Scientist: A tryptophan stands out at this site, on a helix between an aspartate and an arginine. The target is a bacterial DUF3310 domain-containing protein, and the design is an 86-residue minibinder.

Target: MTDNINHPKHYTFGEIEVIDAIEDWRLPYHLGNVVKYVARAEHKENKIQDLKKARWYLDRYIAKIETEANHGQD

Starting binder: SKGPIRARSLVLKILARMHSQARGDPELREIFLRLMPLMIPQLIQQVGSEEAVDRLIEENFTPEGRAAVREARREQEEQEAAEANQ

Backbone model:
């Protein structure tokens, strides 16, 4: 019915589709937000702010992994 | 056709587009290269088949994107090997 009738200007993935994929893939909270904000940056409206948010979440996740990898903290 | 592999294919397509945009953006490139070692192994673990993930990567990444994933995985492996030989 609606084969190729509607080609949205935002031919990148929509926010809902990205969130659905993140949840189905079961990405950890911080990694999911990295993917979310990089995908939003494709729209260019607030690209720099979105990339800064993505970097913030990535740095937080790496710090978390490094803390967990230092098992001797127990 | 609507199983977990399709959903994981969508995430891989998102990552491939991040890579395509990263060629002109140093900050996005840094994010992508640091993110990929974390994402691909996790996907392989959830799917249970490295071959299935490799096929999805070949289907959804450009040659440049596949090279970037390979480079990121190699860097992670070198770091892990260096730590194991300490």
């Amino acid at each position: 019915m609606t084969d190729n009738i509607n080609h949205p200007k935002h031919y990148t993935f929509g926010e809902i589709e990205v969130i659905d994929a993140i949840e189905d893939w079961r990405l950890p909270y911080h990694l999911g937000n990295v993917v979310k904000y990089v995908a939003r940056a494709e729209h260019k409206e607030n690209k720099i702010q979105d990339l800064k948010k993505a970097r913030w979440y990535l740095d937080r996740y790496i710090a978390k992994i490094e803390t967990e990898a230092n098992h001797g903290q127990d | 056709s609507k199983g977990p592999i399709r959903a994981r294919s969508l995430v891989l397509k998102i990552l491939a587009r991040m890579h395509s945009q990263a060629r002109g953006d140093p900050e996005l490139r840094e994010i992508f290269l640091r993110l990929m070692p974390l994402m691909i192994p996790q996907l392989i673990q959830q799917v249970g088949s490295e071959e299935a993930v490799d096929r999805l990567i070949e289907e959804n990444f450009t040659p440049e994107g596949r090279a970037a994933v390979r480079e990121a995985r190699r860097e992670q492996e070198e770091q892990e090997a260096a730590e194991a030989n300490q």

Colleague: That is the target's Trp25, flanked by Asp24 and Arg26. All the structures and binding effects here are computed, and none is measured. Each round modifies the best design so far.

Scientist: What does Val11→Arg do in the binder's first helix?

Colleague: It is predicted to bind worse, so valine stays. The model cannot place either version reliably on the target, which leaves no contacts to explain the difference.

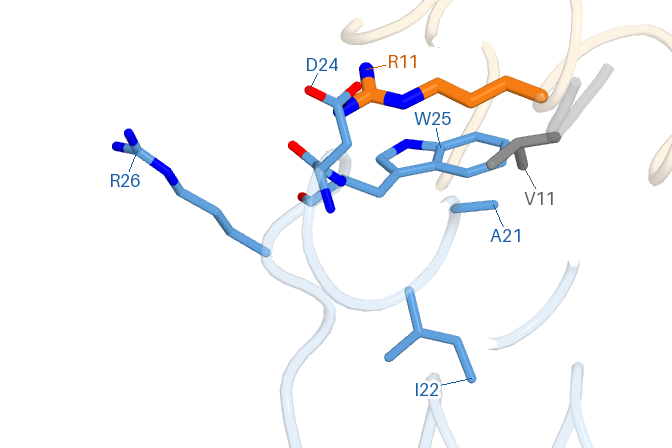
Val11→Arg near the target's Asp24 and Trp25, with the old side chain gray, the new one orange and target residues blue. The close-ups each come from a single predicted structure, whose polar contacts are dashed; the discussion ignores those that don't recur across predictions.

Scientist: And Gln79→Arg, in the fourth helix?

Colleague: That swap is predicted to be beneficial and is kept. The binder now has a definite modelled position, but Arg79 makes no consistent contact with the target, so the reason is unclear.

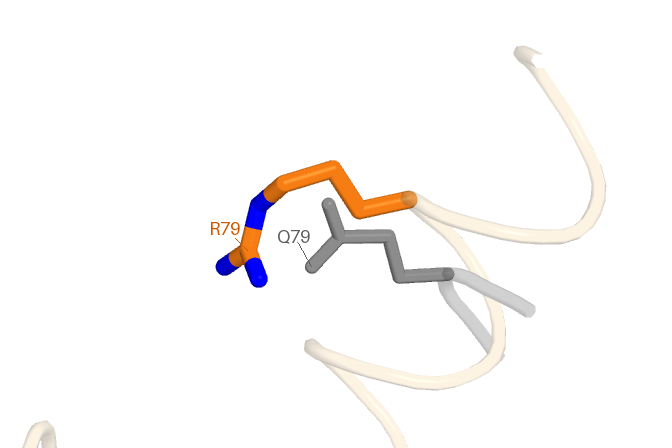
Gln79→Arg, with no target residue near enough to draw.

Scientist: What about Ile14→Phe with Gln46→Arg?

Colleague: The pair is predicted to bind better, and both carry forward. In the first helix, Phe14 keeps isoleucine's contacts with the target's Phe13 and Val35 and trades Val18 for Val38. A broad ring plausibly suits that nonpolar patch. In the second helix, Arg46 gives up glutamine's contact and backbone hydrogen bond with the target's Trp25, and sits near the like-charged Arg26. Neither swap can be credited alone.

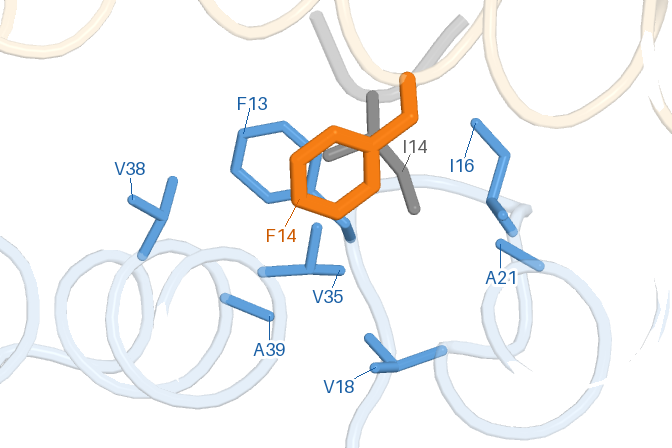
Ile14→Phe among the target's Phe13, Val18, Val35 and Val38.

Scientist: How do Gln21→Arg and Gln42→His fare?

Colleague: By the model, this design is more likely to bind, and it becomes the best design so far. The binder's Gln21 touches the target's Phe13 and hydrogen bonds to Glu42; arginine leaves Phe13 but forms a salt bridge with that glutamate. The binder's Gln42 only grazes the target, whereas histidine rests against its Pro28 and Leu31. Either the charge pairing or the closer fit could help.

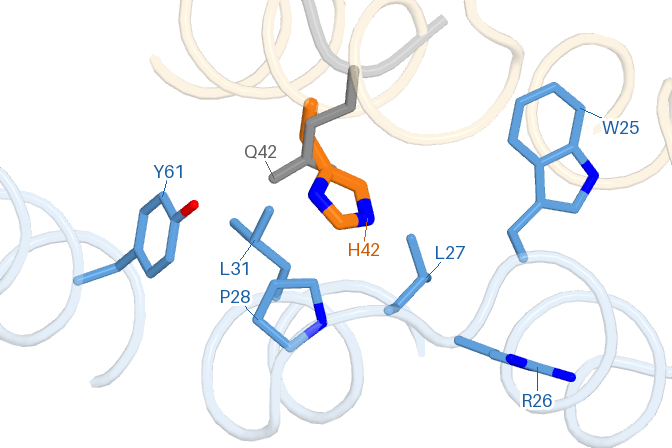
Gln42→His beside the target's Pro28, Leu31 and Tyr61.

Scientist: Take Glu27→Trp and Ile31→Leu, both in the second helix.

Colleague: Together they are predicted to be strongly deleterious and are dropped. Trp27 lies against the target's Ile48, Leu51 and Lys52, where glutamate hardly makes contact. The binder's Leu31 keeps isoleucine's contact with the target's Leu51 but exchanges Leu58 for Ala54 and Arg55. Farther away, the binder's Arg8 loses backbone hydrogen bonds to the target's Asp24 and Trp25. Perhaps the new shapes shift how the binder sits.

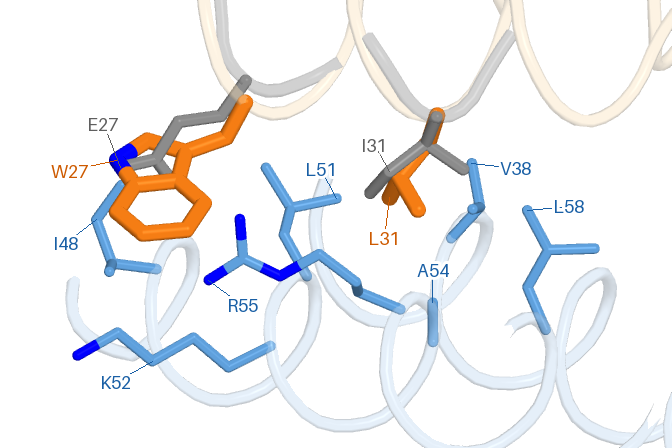
Ile31→Leu and Glu27→Trp near the target's Ile48, Leu51, Arg55 and Leu58.

Scientist: Suppose we combine Val11→Leu, Met18→Phe and Leu56→Arg.

Colleague: The combination is predicted to bind worse and is set aside. Leu11 keeps valine's contact with the target's Trp25 but loses Leu27. Phe18 meets the same target residues as methionine, Phe13 and Val38. In the third helix, Arg56 loses leucine's faint touch on Trp25. The larger side chains find no new partners.

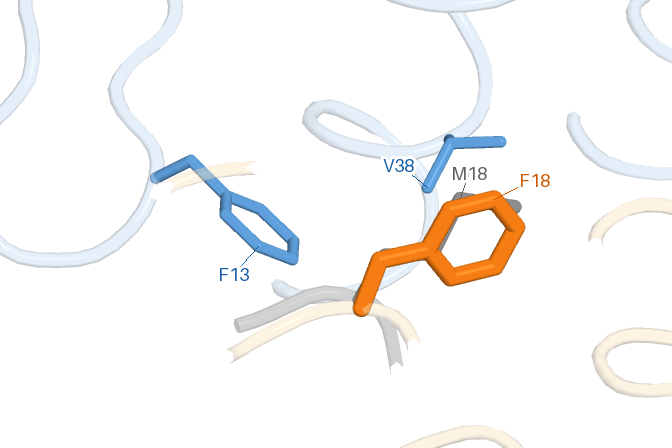
Met18→Phe next to the target's Phe13 and Val38.

Scientist: And Val11→Leu by itself?

Colleague: It too is less likely to bind, by the model, so valine remains. Both side chains touch the target's Trp25 and Leu27, but with leucine the binder's Arg8 loses its backbone hydrogen bonds. Leucine's shape may nudge the helix without adding anything useful.

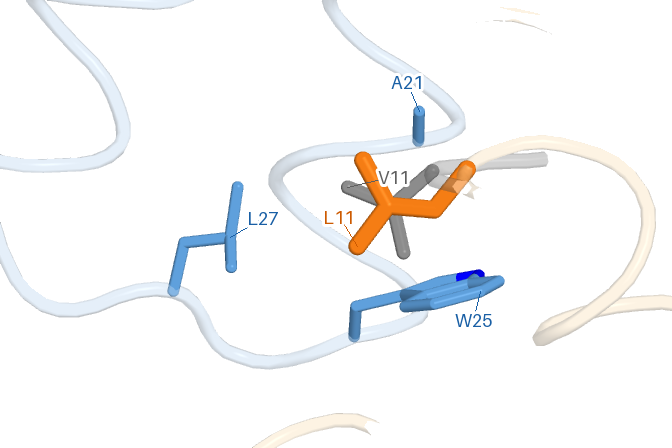
Val11→Leu beside the target's Ala21, Trp25 and Leu27.

Scientist: What happens with Leu35→Val and Leu38→Phe in the second helix?

Colleague: Predicted binding is far worse, and both leucines stay. The smaller residue at binder position 35 still touches the target's Val34 and Leu58. Phe38 keeps the target's Tyr61 and Ile62 and adds Leu31, Leu58 and Ile65. Yet the binder's Arg8 loses its hydrogen bonds, and its Phe14 shifts off the target's Val38. Touching more residues need not mean fitting better.

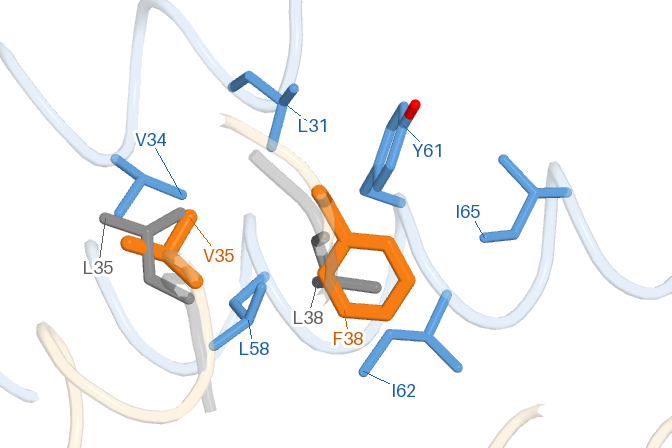
Leu38→Phe and Leu35→Val against the target's Val34, Leu58, Tyr61 and Ile62.

Scientist: What does Arg46→Gly do?

Colleague: This swap is predicted to be deleterious, so arginine is retained. In the best design so far, Arg46 lies against the target's Trp25 and hydrogen bonds to the backbone of Asp24. Glycine does neither, and the binder's Leu43 also leaves Trp25. Those interactions seem to outweigh repulsion from the target's Arg26, though glycine may also loosen the helix.

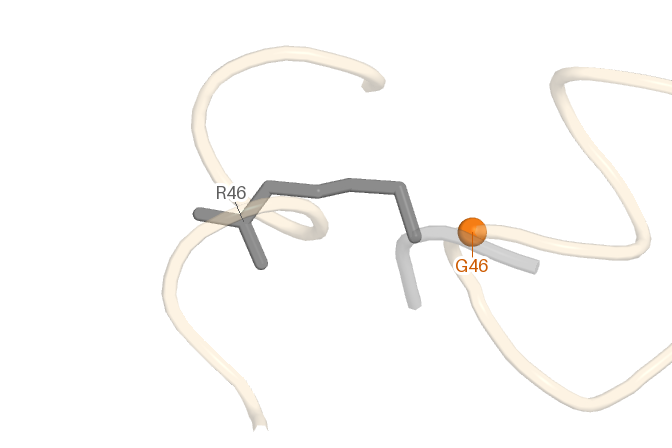
Arg46→Gly, with the old binder laid onto the new pose and no target residue close enough to draw.

Scientist: How about Leu10→His, Phe14→Leu and Arg21→Asn, all in the first helix?

Colleague: That design is far less likely to bind, by the model, and is discarded. It has no dependable pose. Beforehand, Leu10 touches the target's Asp20 and Ala21, Phe14 covers the patch around Phe13 and Val35, and Arg21 pairs with Glu42. Giving up nonpolar surface and a charge pair together may be too much.

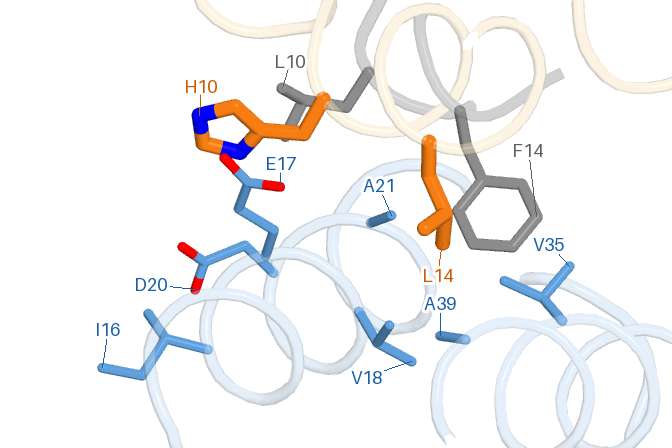
Phe14→Leu and Leu10→His near the target's Val18, Asp20, Ala21 and Val35.

Scientist: What if we revert two positions, with Phe14→Ile and His42→Gln?

Colleague: The result is predicted to bind much worse, so the reversions are dropped. Phe14 spans the target's Phe13, Val18, Val35, Val38 and Ala39, while isoleucine holds only Val35. Gln42 keeps histidine's contacts with the target's Pro28 and Leu31, making the missing phenyl ring the likelier cause, though it isn't isolated.

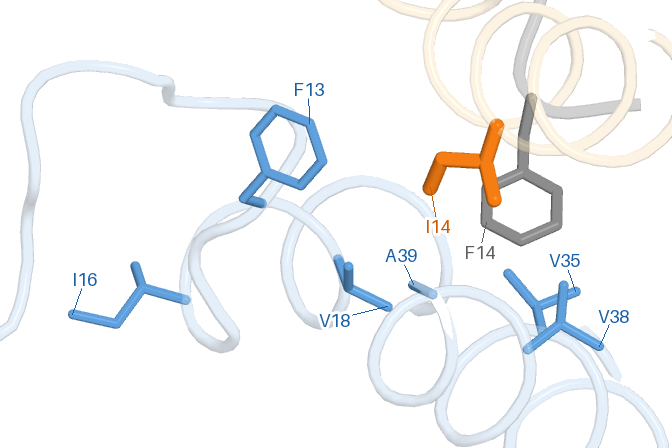
Phe14→Ile near the target's Phe13, Val35 and Val38.

Scientist: And Phe14→Ile with Leu28→Asn?

Colleague: This pair is predicted to be deleterious and isn't kept. Ile14 now reaches only the target's Phe13 and Val18. In the second helix, Asn28 touches the target's Leu51 in place of leucine's partner, Val38. The binder's Arg46 gains a salt bridge to the target's Asp24, but isoleucine again covers less of the nonpolar patch.

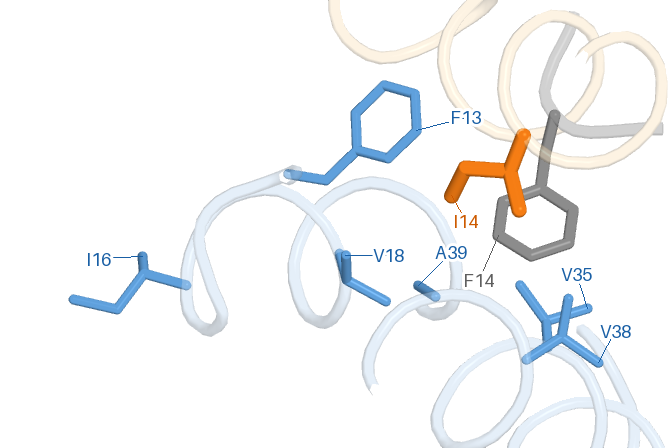
Phe14→Ile with the target's Phe13, Ile16, Val18 and Val35.

Scientist: What comes of Glu80→Met and Glu83→Ala in the fourth helix?

Colleague: They are predicted to be beneficial, and both join the best design so far. Neither glutamate holds a steady contact. Met80 meets the target's Ile65 and Glu66, Ala83 meets Glu66, and the binder's Ala84 gains the target's Ala69. Removing negative charges plausibly lets this helix approach an acidic neighbor. Salt bridges also form from the binder's Lys13 and Arg46 to the target's Glu15 and Asp24, respectively. The binder's Arg8 loses its hydrogen bonds here too, so they appear dispensable.

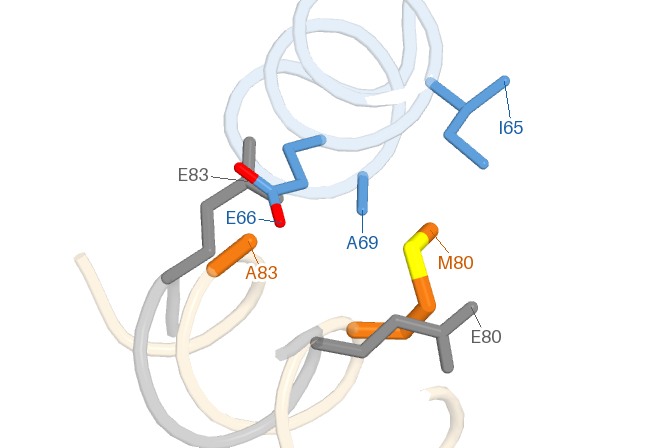
Glu83→Ala and Glu80→Met by the target's Ile65, Glu66 and Ala69, with the old binder laid onto the new pose.

Scientist: How does Val11→Arg do alongside Phe32→Leu and Leu43→Met?

Colleague: The trio is predicted to bind better, and all three are adopted. Arg11 keeps valine's contact with the target's Trp25 and adds a salt bridge to Asp24. In the second helix, Leu32 reaches the target's Val38 where phenylalanine has no steady partner, and Met43 touches Trp25 as leucine does. Val11→Arg alone is unfavorable in the starting design, so it may need a settled interface, or its companions may supply the gain.

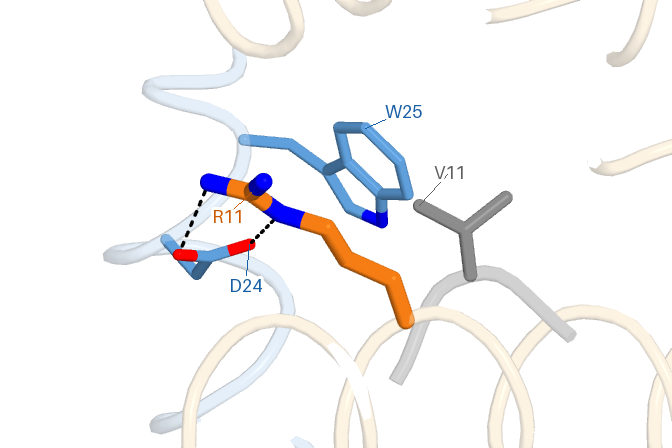
Val11→Arg beside the target's Asp24 and Trp25.

Scientist: What about Glu27→Lys with Ala84→Ser?

Colleague: By the model, binding becomes much less likely, and neither is kept. The binder can no longer be placed reliably. Glu27 ordinarily touches the target's Leu51, near Lys47 and Arg55, so lysine may be repelled there. Ala84 only brushes the target's Ala69 and Asn70, but serine's share of the loss is unknown.

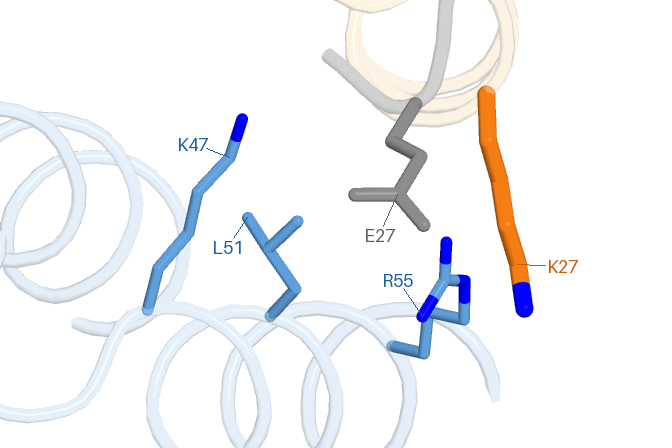
Glu27→Lys near the target's Lys47, Leu51 and Arg55, with the variant laid onto the earlier design's pose.

Scientist: Consider Arg17→Tyr, Arg34→Leu and Leu38→Ile.

Colleague: These are predicted to be highly deleterious and are left behind. Again no trustworthy pose emerges. The swaps remove salt bridges from the binder's Arg17 to the target's Glu42, and from its Arg34 to the target's Asp59. They also reshape the side chain lying against the target's Leu31, Tyr61 and Ile62. The lost charge pairs are plausible causes, but the effects can't be separated.

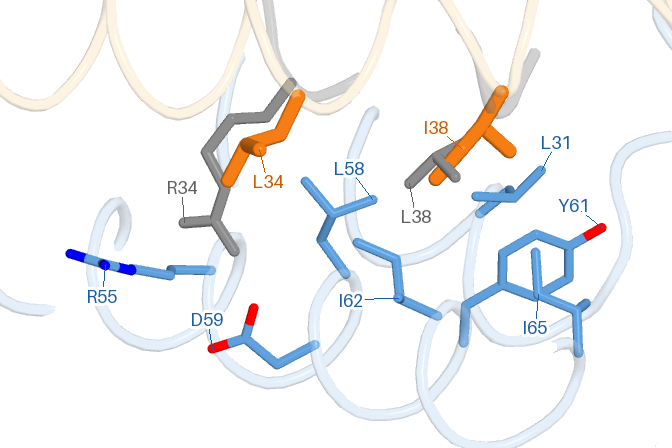
Leu38→Ile and Arg34→Leu facing the target's Leu31, Asp59, Tyr61 and Ile62.

Scientist: And Glu27→Ile alone?

Colleague: It is predicted to bind worse, so glutamate stays. Both touch the target's Leu51, while the binder's Leu10 and Lys13 lose contact with the target's Ile16. Designs with tryptophan, lysine or isoleucine here all fall behind, suggesting that a negative charge suits this basic neighborhood, although Glu27 shows no salt bridge.

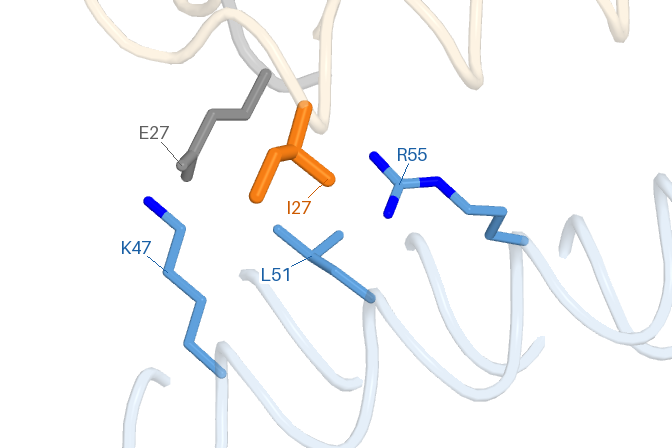
Glu27→Ile near the target's Lys47, Leu51 and Arg55.

Scientist: What do Leu10→His, Leu38→Met and Gln76→Tyr give?

Colleague: A design less likely to bind, by the model, and it isn't adopted. Leu10 lies against the target's Ile16, Asp20 and Asp24, whereas histidine merely skims Glu17. Met38 adds the target's Leu58 and Ile65 to leucine's contacts, and in the fourth helix Tyr76 meets Ile65 more fully than glutamine. But the binder's Lys13 and Phe14 leave the target's Ile16, so a looser first helix may outweigh the gains.

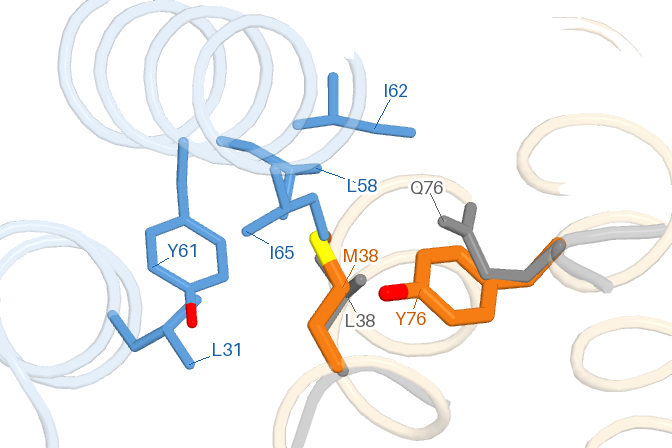
Leu38→Met and Gln76→Tyr by the target's Leu58, Tyr61, Ile62 and Ile65.

Scientist: Which design comes out best overall?

Colleague: The one from the round combining Val11→Arg, Phe32→Leu and Leu43→Met. It is predicted to bind far better than the start, with a confidently modelled interface.

Final binder: SKGPIRARSLRLKFLARMHSRARGDPELREILLRLMPLMIPHMIQRVGSEEAVDRLIEENFTPEGRAAVREARREQEERMAAAANQ

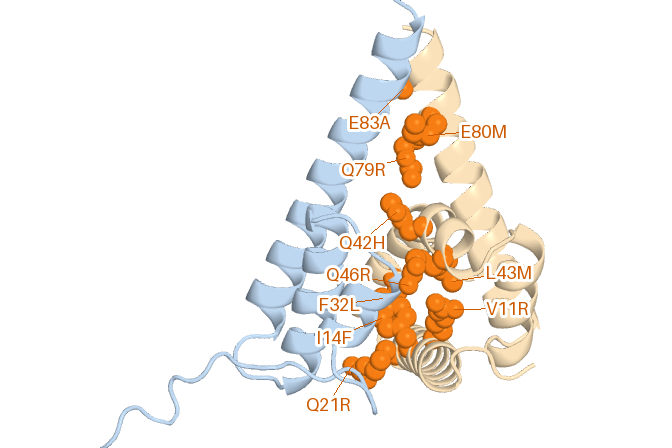
The whole final complex, with the target pale blue, the binder pale orange and side chains that differ from the start as orange spheres.

Scientist: So what does this target want from a binder?

Colleague: The predictions favor two helices with nonpolar faces bordered by matching charges. On the binder's first helix, that means leucine at 10 near the target's Ile16, and an aromatic ring at 14 against its Phe13 and Val35. On the second, aliphatic side chains at 28, 31, 32, 35 and 38 cover the target's surface around Val34, Val38, Leu51, Leu58 and Ile62, with His42 hydrogen bonding to the target's Tyr61. The binder's Arg11, Met39, Met43, Arg46 and Val47 surround the target's Trp25.

For charge, the model favors binder arginines at 11 for the target's Asp24, at 17 and 21 for Glu42, and at 34 for Asp59. The binder's Asp25, Glu27 and Glu30 suit the area around the target's Lys47 and Arg55, while uncharged residues at binder positions 80 and 83 suit its Ile65 and Glu66.

The predictions argue against leucine at binder position 11, glycine at 46 and replacing Glu27. Less directly, since these swaps come in combinations, they discourage shrinking Phe14, putting histidine at 10, removing the paired arginines or reshaping Leu38, even when a replacement touches more of the target.